# Reading a minibinder interface on a Pcc1-like subunit, edit by edit

The starting design is a 69-residue minibinder that lays its second and third helices against two helices of its target, the KEOPS complex Pcc1-like subunit from Pyrodictiaceae. All structures and binding effects here are computed predictions, not experimental findings.

Target sequence: MSGCIRLRGLSEKLAKALARSLETEARNPPDPGRGRVVVRAGPSVLEICLEARDLSSARTLVNAYLSLAAAALEAVEAVGG

Starting binder: SREAKRKIKQLEKKLAKELEKRVGPEVAAPALPVAEKNVEKDLKAGASLAEILQRVLVVFNVVPKYLLN

On the binder's third helix, Val58, Val59, Val62, Val63 and Tyr66 cover a target surface rich in alanine, leucine and valine. From its second helix, Lys37 and Asn38 reach target Glu74. Every edit is made in the binder, and each trial is compared with the current lead, the best design so far.

## Trial 1: aspartate in place of Lys65

Binder Lys65, late in the third helix, rests against target Ala17, Arg20 and Ser21. How does aspartate affect complex formation?

Result: Complex formation is predicted to be strongly disfavoured. Of those partners, aspartate keeps only Ala17, and new packing by binder Asn38 and Val63 does not compensate. A short, charged side chain may be costly to shield from water here.

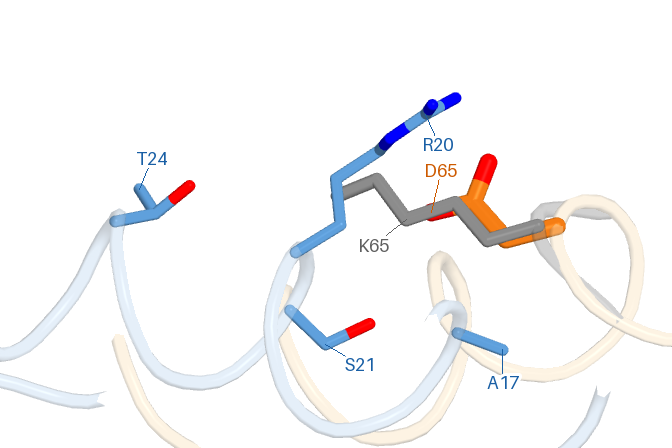
Aspartate in place of Lys65, with the old side chain gray, the new one orange and target Ala17, Arg20 and Ser21 blue. The close-ups each come from a single predicted structure, whose polar contacts are dashed; the text counts only contacts that most of the models share.

## Trial 2: lysine in place of Val34, tyrosine in place of Gln54

Binder Val34, on the second helix, touches target Glu74 and Ala75, while Gln54, on the third, meets target Glu25 and Pro30. What binding outcome should we expect?

Result: Binding is expected to be greatly impaired, with no reliable placement of the binder. Either larger side chain could crowd the interface.

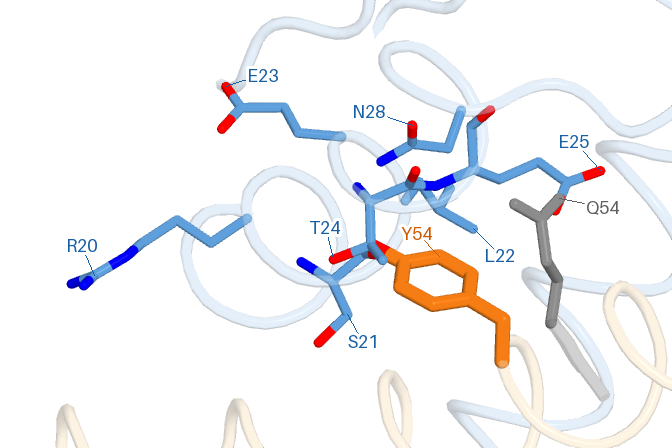
Tyrosine in place of Gln54, overlaid on the earlier pose near target Glu25 and Asn28.

## Trial 3: phenylalanine in place of Gln54

This time binder Gln54, beside target Glu25 and Pro30, changes alone. Which binds more strongly, the variant or the current lead?

Result: The current lead is predicted to bind more strongly. Phenylalanine keeps both contacts and adds target Asn28 and Pro29, so touching more is not enough. A polar amide probably suits the acidic neighbour better than a ring does.

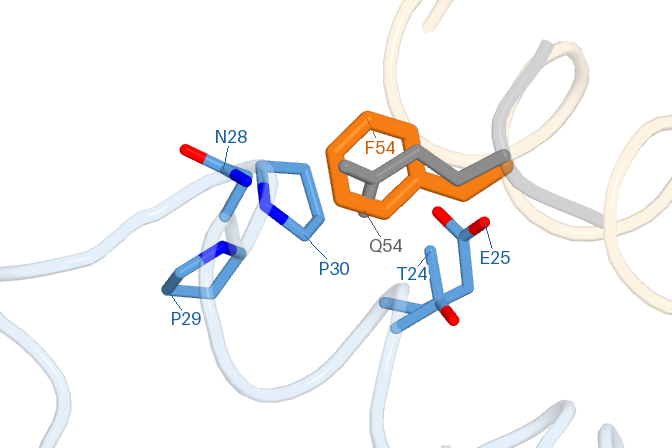
Phenylalanine in place of Gln54, with target Glu25, Asn28, Pro29 and Pro30.

## Trial 4: isoleucine in place of Pro30

The binder's own Pro30, in its second helix, lies against target Ala78 and Val79. What does isoleucine do to complex formation?

Result: The complex is predicted to be heavily disfavoured, and no dependable arrangement emerges. Branched isoleucine may need more room than this spot offers.

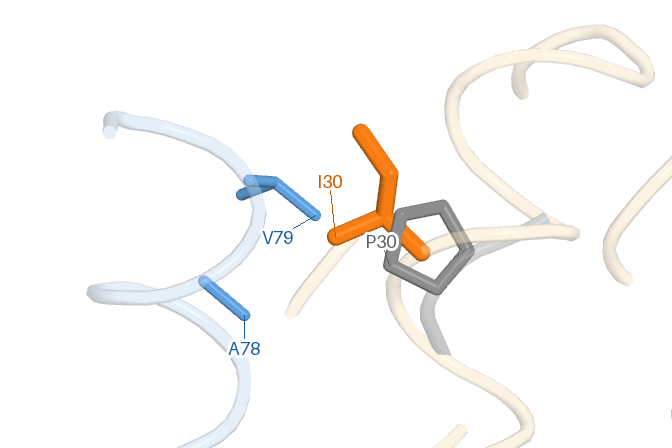
Isoleucine in place of binder Pro30, beside target Ala78 and Val79.

## Trial 5: tyrosines in place of Ala31 and Val34

Binder Ala31 grazes target Val79, and binder Val34 sits on target Glu74 and Ala75. How is binding expected to change?

Result: Predicted binding is much poorer, and the binder's position is uncertain. Two large rings could hold the helices apart, though neither can be blamed alone.

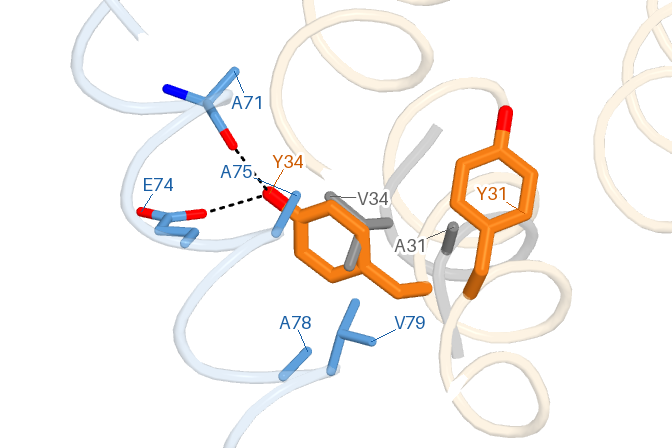
Tyrosines in place of Ala31 and Val34, facing target Glu74, Ala75 and Val79.

## Trial 6: glutamate in place of Lys37, threonine in place of Tyr66

Binder Lys37 forms a salt bridge with target Glu74. Binder Tyr66 covers target Lys13, Leu14, Ala17 and Val76, with a backbone hydrogen bond to Lys13. Which design ranks higher?

Result: The current lead is predicted to be far stronger, and the variant finds no convincing fit. Repulsion between glutamates, loss of the ring's packing, or both could be responsible.

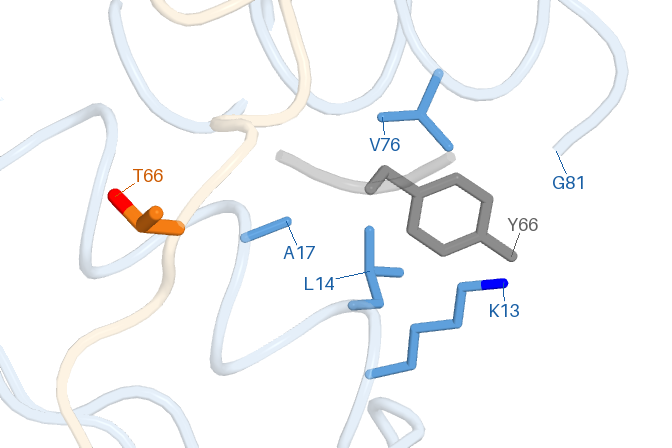
Threonine in place of Tyr66, superimposed on the earlier pose by target Lys13, Leu14, Ala17 and Val76.

## Trial 7: leucine in place of Ala50

Binder Ala50, early in the third helix, just brushes Pro30 in a target loop. How does complex formation respond to leucine?

Result: It is predicted to be sharply disfavoured, with no trustworthy bound structure. Leucine might crowd the loop, but such a faint original contact leaves the cause unclear.

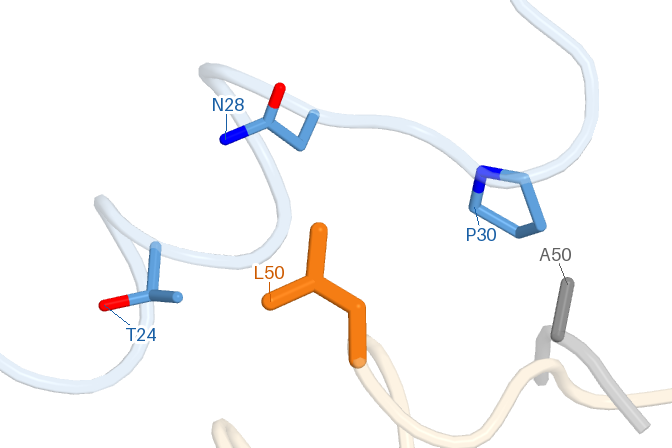
Leucine in place of Ala50, laid onto the earlier pose near target Asn28 and Pro30.

## Trial 8: aspartate in place of Tyr66

Binder Tyr66 now changes alone, in its niche among target Lys13, Leu14, Ala17 and Val76. What is the likely outcome?

Result: Binding is expected to be severely impaired, and the docking is unresolved. Despite the nearby lysine, this largely nonpolar niche seems to prefer a broad ring to a small charged group.

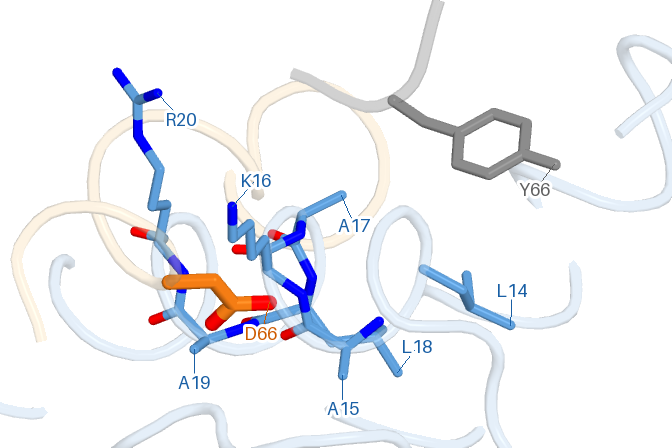
Aspartate in place of Tyr66, overlaid on the earlier pose with target Leu14, Ala17 and Leu18.

## Trial 9: glycine in place of Ala31

This edit removes the methyl group from binder Ala31, which hardly reaches target Val79. Which version binds more strongly?

Result: The current lead does, by a wide predicted margin, and the variant cannot be placed with confidence. The contacts do not explain this; glycine's flexibility may destabilize the second helix.

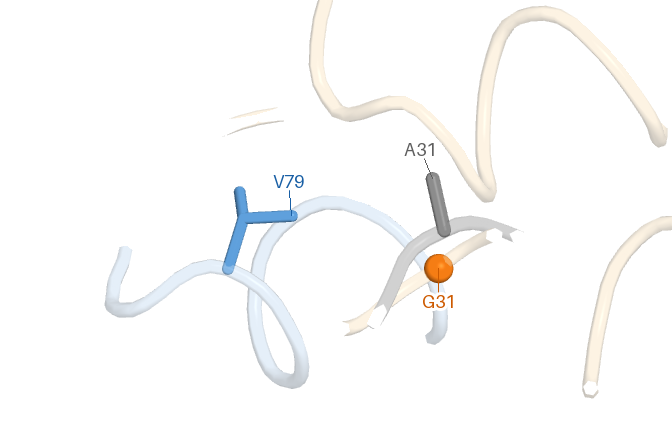
Glycine in place of Ala31, set onto the earlier pose beside target Val79.

## Trial 10: isoleucine in place of Val62

Binder Val62 nestles among target Ala17, Leu18, Ser21, Ala72 and Val76. What does one more carbon mean for complex formation?

Result: Complex formation is predicted to be about unchanged. Isoleucine keeps the same packing partners, though a backbone hydrogen bond to target Ser21 disappears. Its similar branched, nonpolar shape probably explains the tolerance.

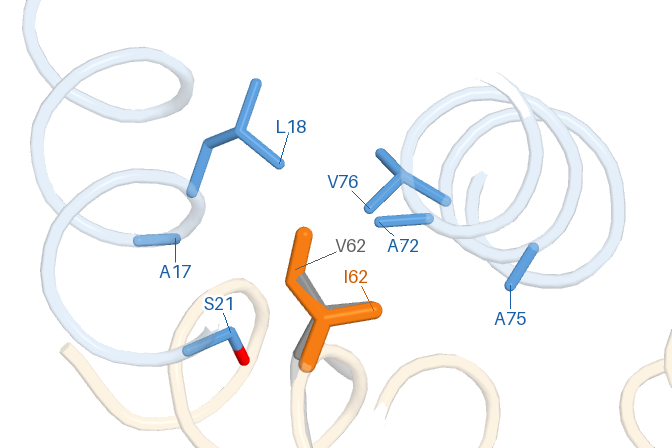
Isoleucine in place of Val62, among target Ala17, Leu18, Ser21, Ala72 and Val76.

## Trial 11: aspartate in place of Glu51

Binder Glu51 leans on the target loop at Pro30. What should we expect from a shorter acid?

Result: Predicted binding is comparable to the current lead's. Aspartate only skims target Pro30 and Arg34, and binder Arg55 loses its hydrogen bond to target Ser67. These contacts appear to allow some give.

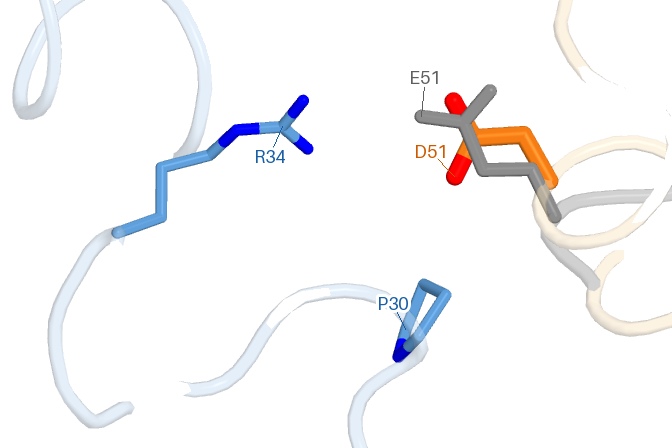
Aspartate in place of Glu51, near target Pro30 and Arg34.

## Trial 12: histidine in place of Val58

Midway along the third helix, binder Val58 presses against target Leu68 and Ala72. How does histidine rank against it?

Result: The current lead is modelled as far stronger, while the variant lacks a reliable orientation. A larger, polar ring is probably a poor match for this close hydrophobic packing.

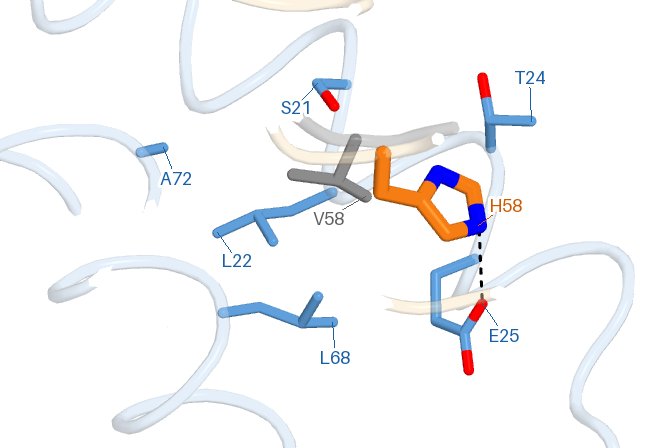
Histidine in place of Val58, with target Leu22, Glu25, Leu68 and Ala72.

## Trial 13: tyrosine in place of Val34, arginine in place of Asn38

Binder Val34 contacts target Glu74 and Ala75, and binder Asn38 hydrogen-bonds to that glutamate. How does the pair of edits affect complex formation?

Result: The complex is predicted to be strongly disfavoured, with no settled geometry. Arginine could in principle pair with the glutamate, but bulk may prevent it. Every variant enlarging Val34 fares badly, although always alongside another edit.

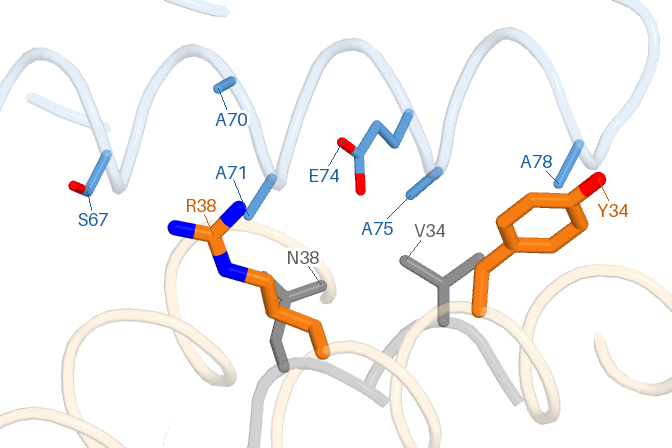
Tyrosine in place of Val34 and arginine in place of Asn38, opposite target Ala71, Glu74 and Ala75.

## Trial 14: tyrosine in place of Lys37, glutamine in place of Tyr66

Binder Lys37 pairs with target Glu74, while binder Tyr66 fills the niche by target Leu14 and Val76. What is the expected effect on binding?

Result: A large loss is predicted, and the bound arrangement is uncertain. The edits remove both a charge pair and the niche's aromatic ring, and either might matter.

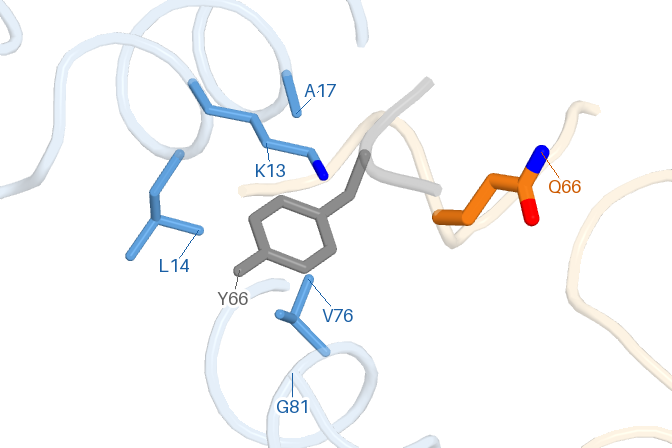
Glutamine in place of Tyr66, superimposed on the earlier pose near target Leu14, Ala17 and Val76.

## Trial 15: serine in place of Asn61

Binder Asn61, on the third helix, makes only glancing contact with target Ser21. Which gives stronger binding, asparagine or serine?

Result: The serine variant is predicted to be stronger and becomes the current lead. Ser61 hydrogen-bonds to target Ser21, and binder Arg55 gains a hydrogen bond to the backbone of target Ser67. The short hydroxyl side chain seems better matched to the gap between the helices.

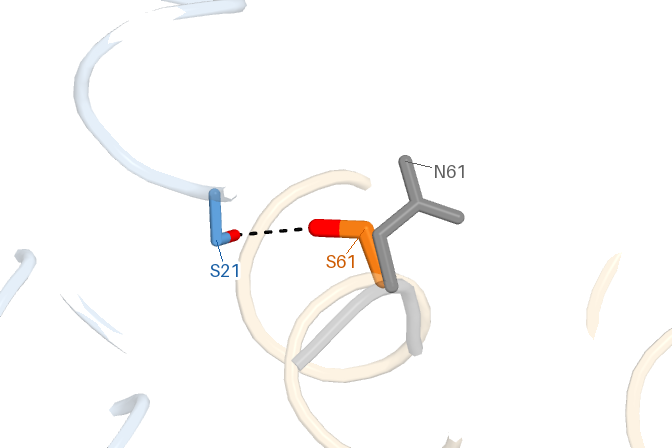
Serine in place of Asn61, beside target Ser21.

## Trial 16: methionines in place of Lys37 and Lys65

Binder Lys37 bridges to target Glu74, and binder Lys65 lies along target Ala17, Arg20 and Ser21. What happens to complex formation?

Result: It is predicted to be heavily disfavoured, with no credible docking. Methionine has much of lysine's reach but lacks its polar tip, which may matter at either site.

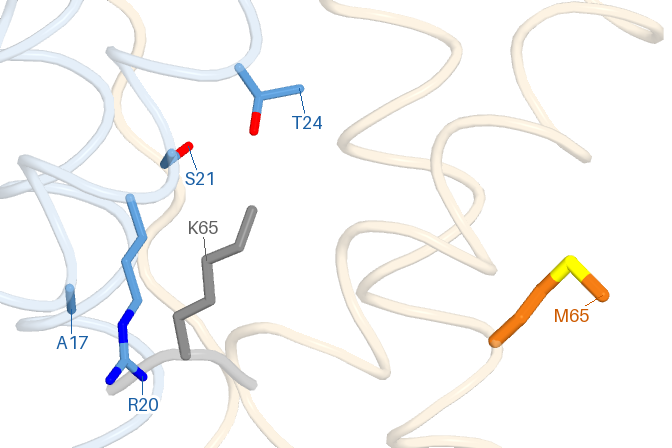
Methionine in place of Lys65, laid onto the earlier pose by target Ala17, Arg20 and Ser21.

## Trial 17: alanine in place of Pro30, asparagine in place of Lys65

Binder Pro30 touches target Ala78 and Val79, while binder Lys65 meets target Ala17, Arg20 and Ser21. How should binding compare with the current lead's?

Result: Binding is expected to improve, and both edits join Ser61 in the current lead. Asn65 keeps its hold on target Ala17 and Arg20 and hydrogen-bonds to Ser21. Binder Ala30 and now Val27 touch target Val79, while binder Lys37 loses its salt bridge.

A neutral amide can donate a hydrogen bond, unlike aspartate or methionine, and alanine may steady the helix without isoleucine's bulk. The credit cannot be divided between the edits.

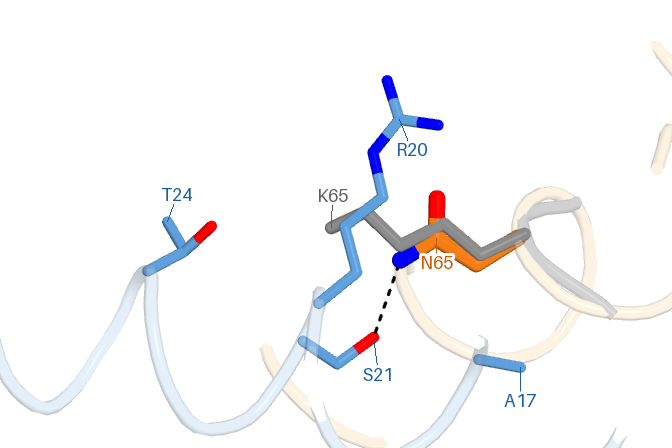
Asparagine in place of Lys65, with target Ala17, Arg20 and Ser21.

## Trial 18: tyrosine in place of Arg55, methionine in place of Tyr66

Binder Arg55 hydrogen-bonds to target Ser67 and lies across Leu68 and Ala71. Binder Tyr66 still covers target Lys13, Leu14, Ala17 and Val76. Which design binds more strongly?

Result: The current lead is predicted to be much stronger, and the variant has no well-defined position. Tyrosine may not reproduce arginine's flexible reach, and methionine may be a poor substitute for a flat ring.

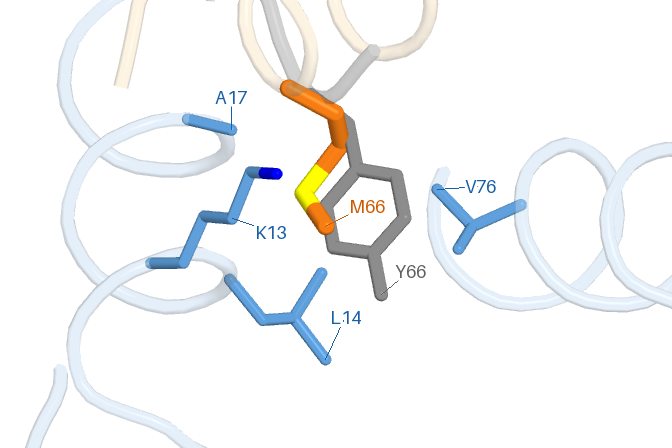
Methionine in place of Tyr66, among target Lys13, Leu14, Ala17 and Val76.

## Trial 19: arginine in place of Leu57

Binder Leu57, on the third helix, rests against target Glu25. How does arginine affect complex formation?

Result: Complex formation is predicted to be favoured, and the edit is carried forward. Arg57 forms a salt bridge with target Glu25. A complementary charge probably suits this acid better than a hydrocarbon does.

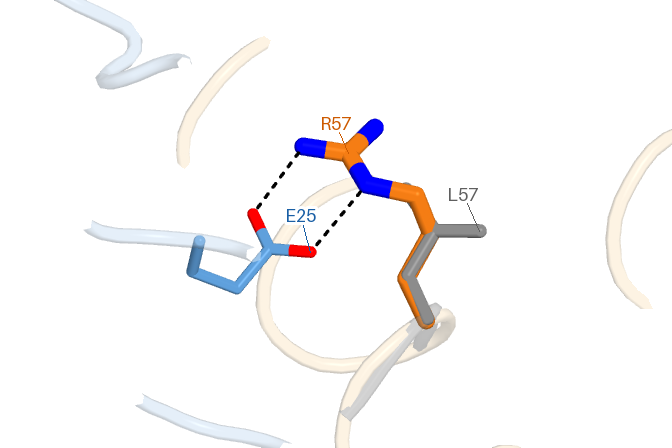
Arginine in place of Leu57, beside target Glu25.

## The final design

The best of the series carries alanine in place of Pro30, arginine in place of Leu57, serine in place of Asn61 and asparagine in place of Lys65. It ranks far above the start in predicted binding, and its interface is modelled with confidence.

Final binder: SREAKRKIKQLEKKLAKELEKRVGPEVAAAALPVAEKNVEKDLKAGASLAEILQRVRVVFSVVPNYLLN

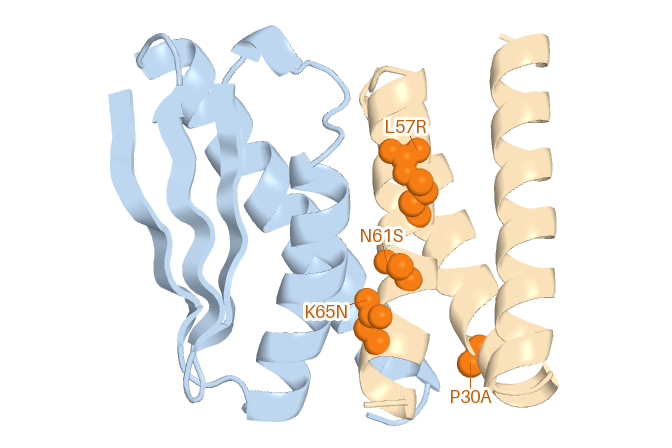
The final complex, with the target pale blue, the binder pale orange and the side chains that differ from the start as orange spheres.

## What this target wants from a binder

The predictions favour compact nonpolar side chains against the target's alanine-rich helices. Binder valines 34, 58, 59, 62 and 63 supply that packing, with isoleucine tolerated at 62. Binder Tyr66 adds a ring beside target Leu14 and Val76, and every variant lacking it ranks far lower.

Around this core, the predictions favour matched polar partners: binder Gln54 and Arg57 for target Glu25, and small, neutral Ser61 and Asn65 for target Ser21, although Asn65 is tested only together with Ala30. Binder Asn38 and Arg55 hydrogen-bond to target Glu74 and Ser67, respectively. The role of binder Lys37 remains open, since it never changes alone and the final design does without its salt bridge.

The predictions argue against bulk at binder positions 30 and 50, and less certainly at 31 and 34. They also disfavour glycine at 31, aromatic rings at 54, histidine at 58 and aspartate at 65 or 66.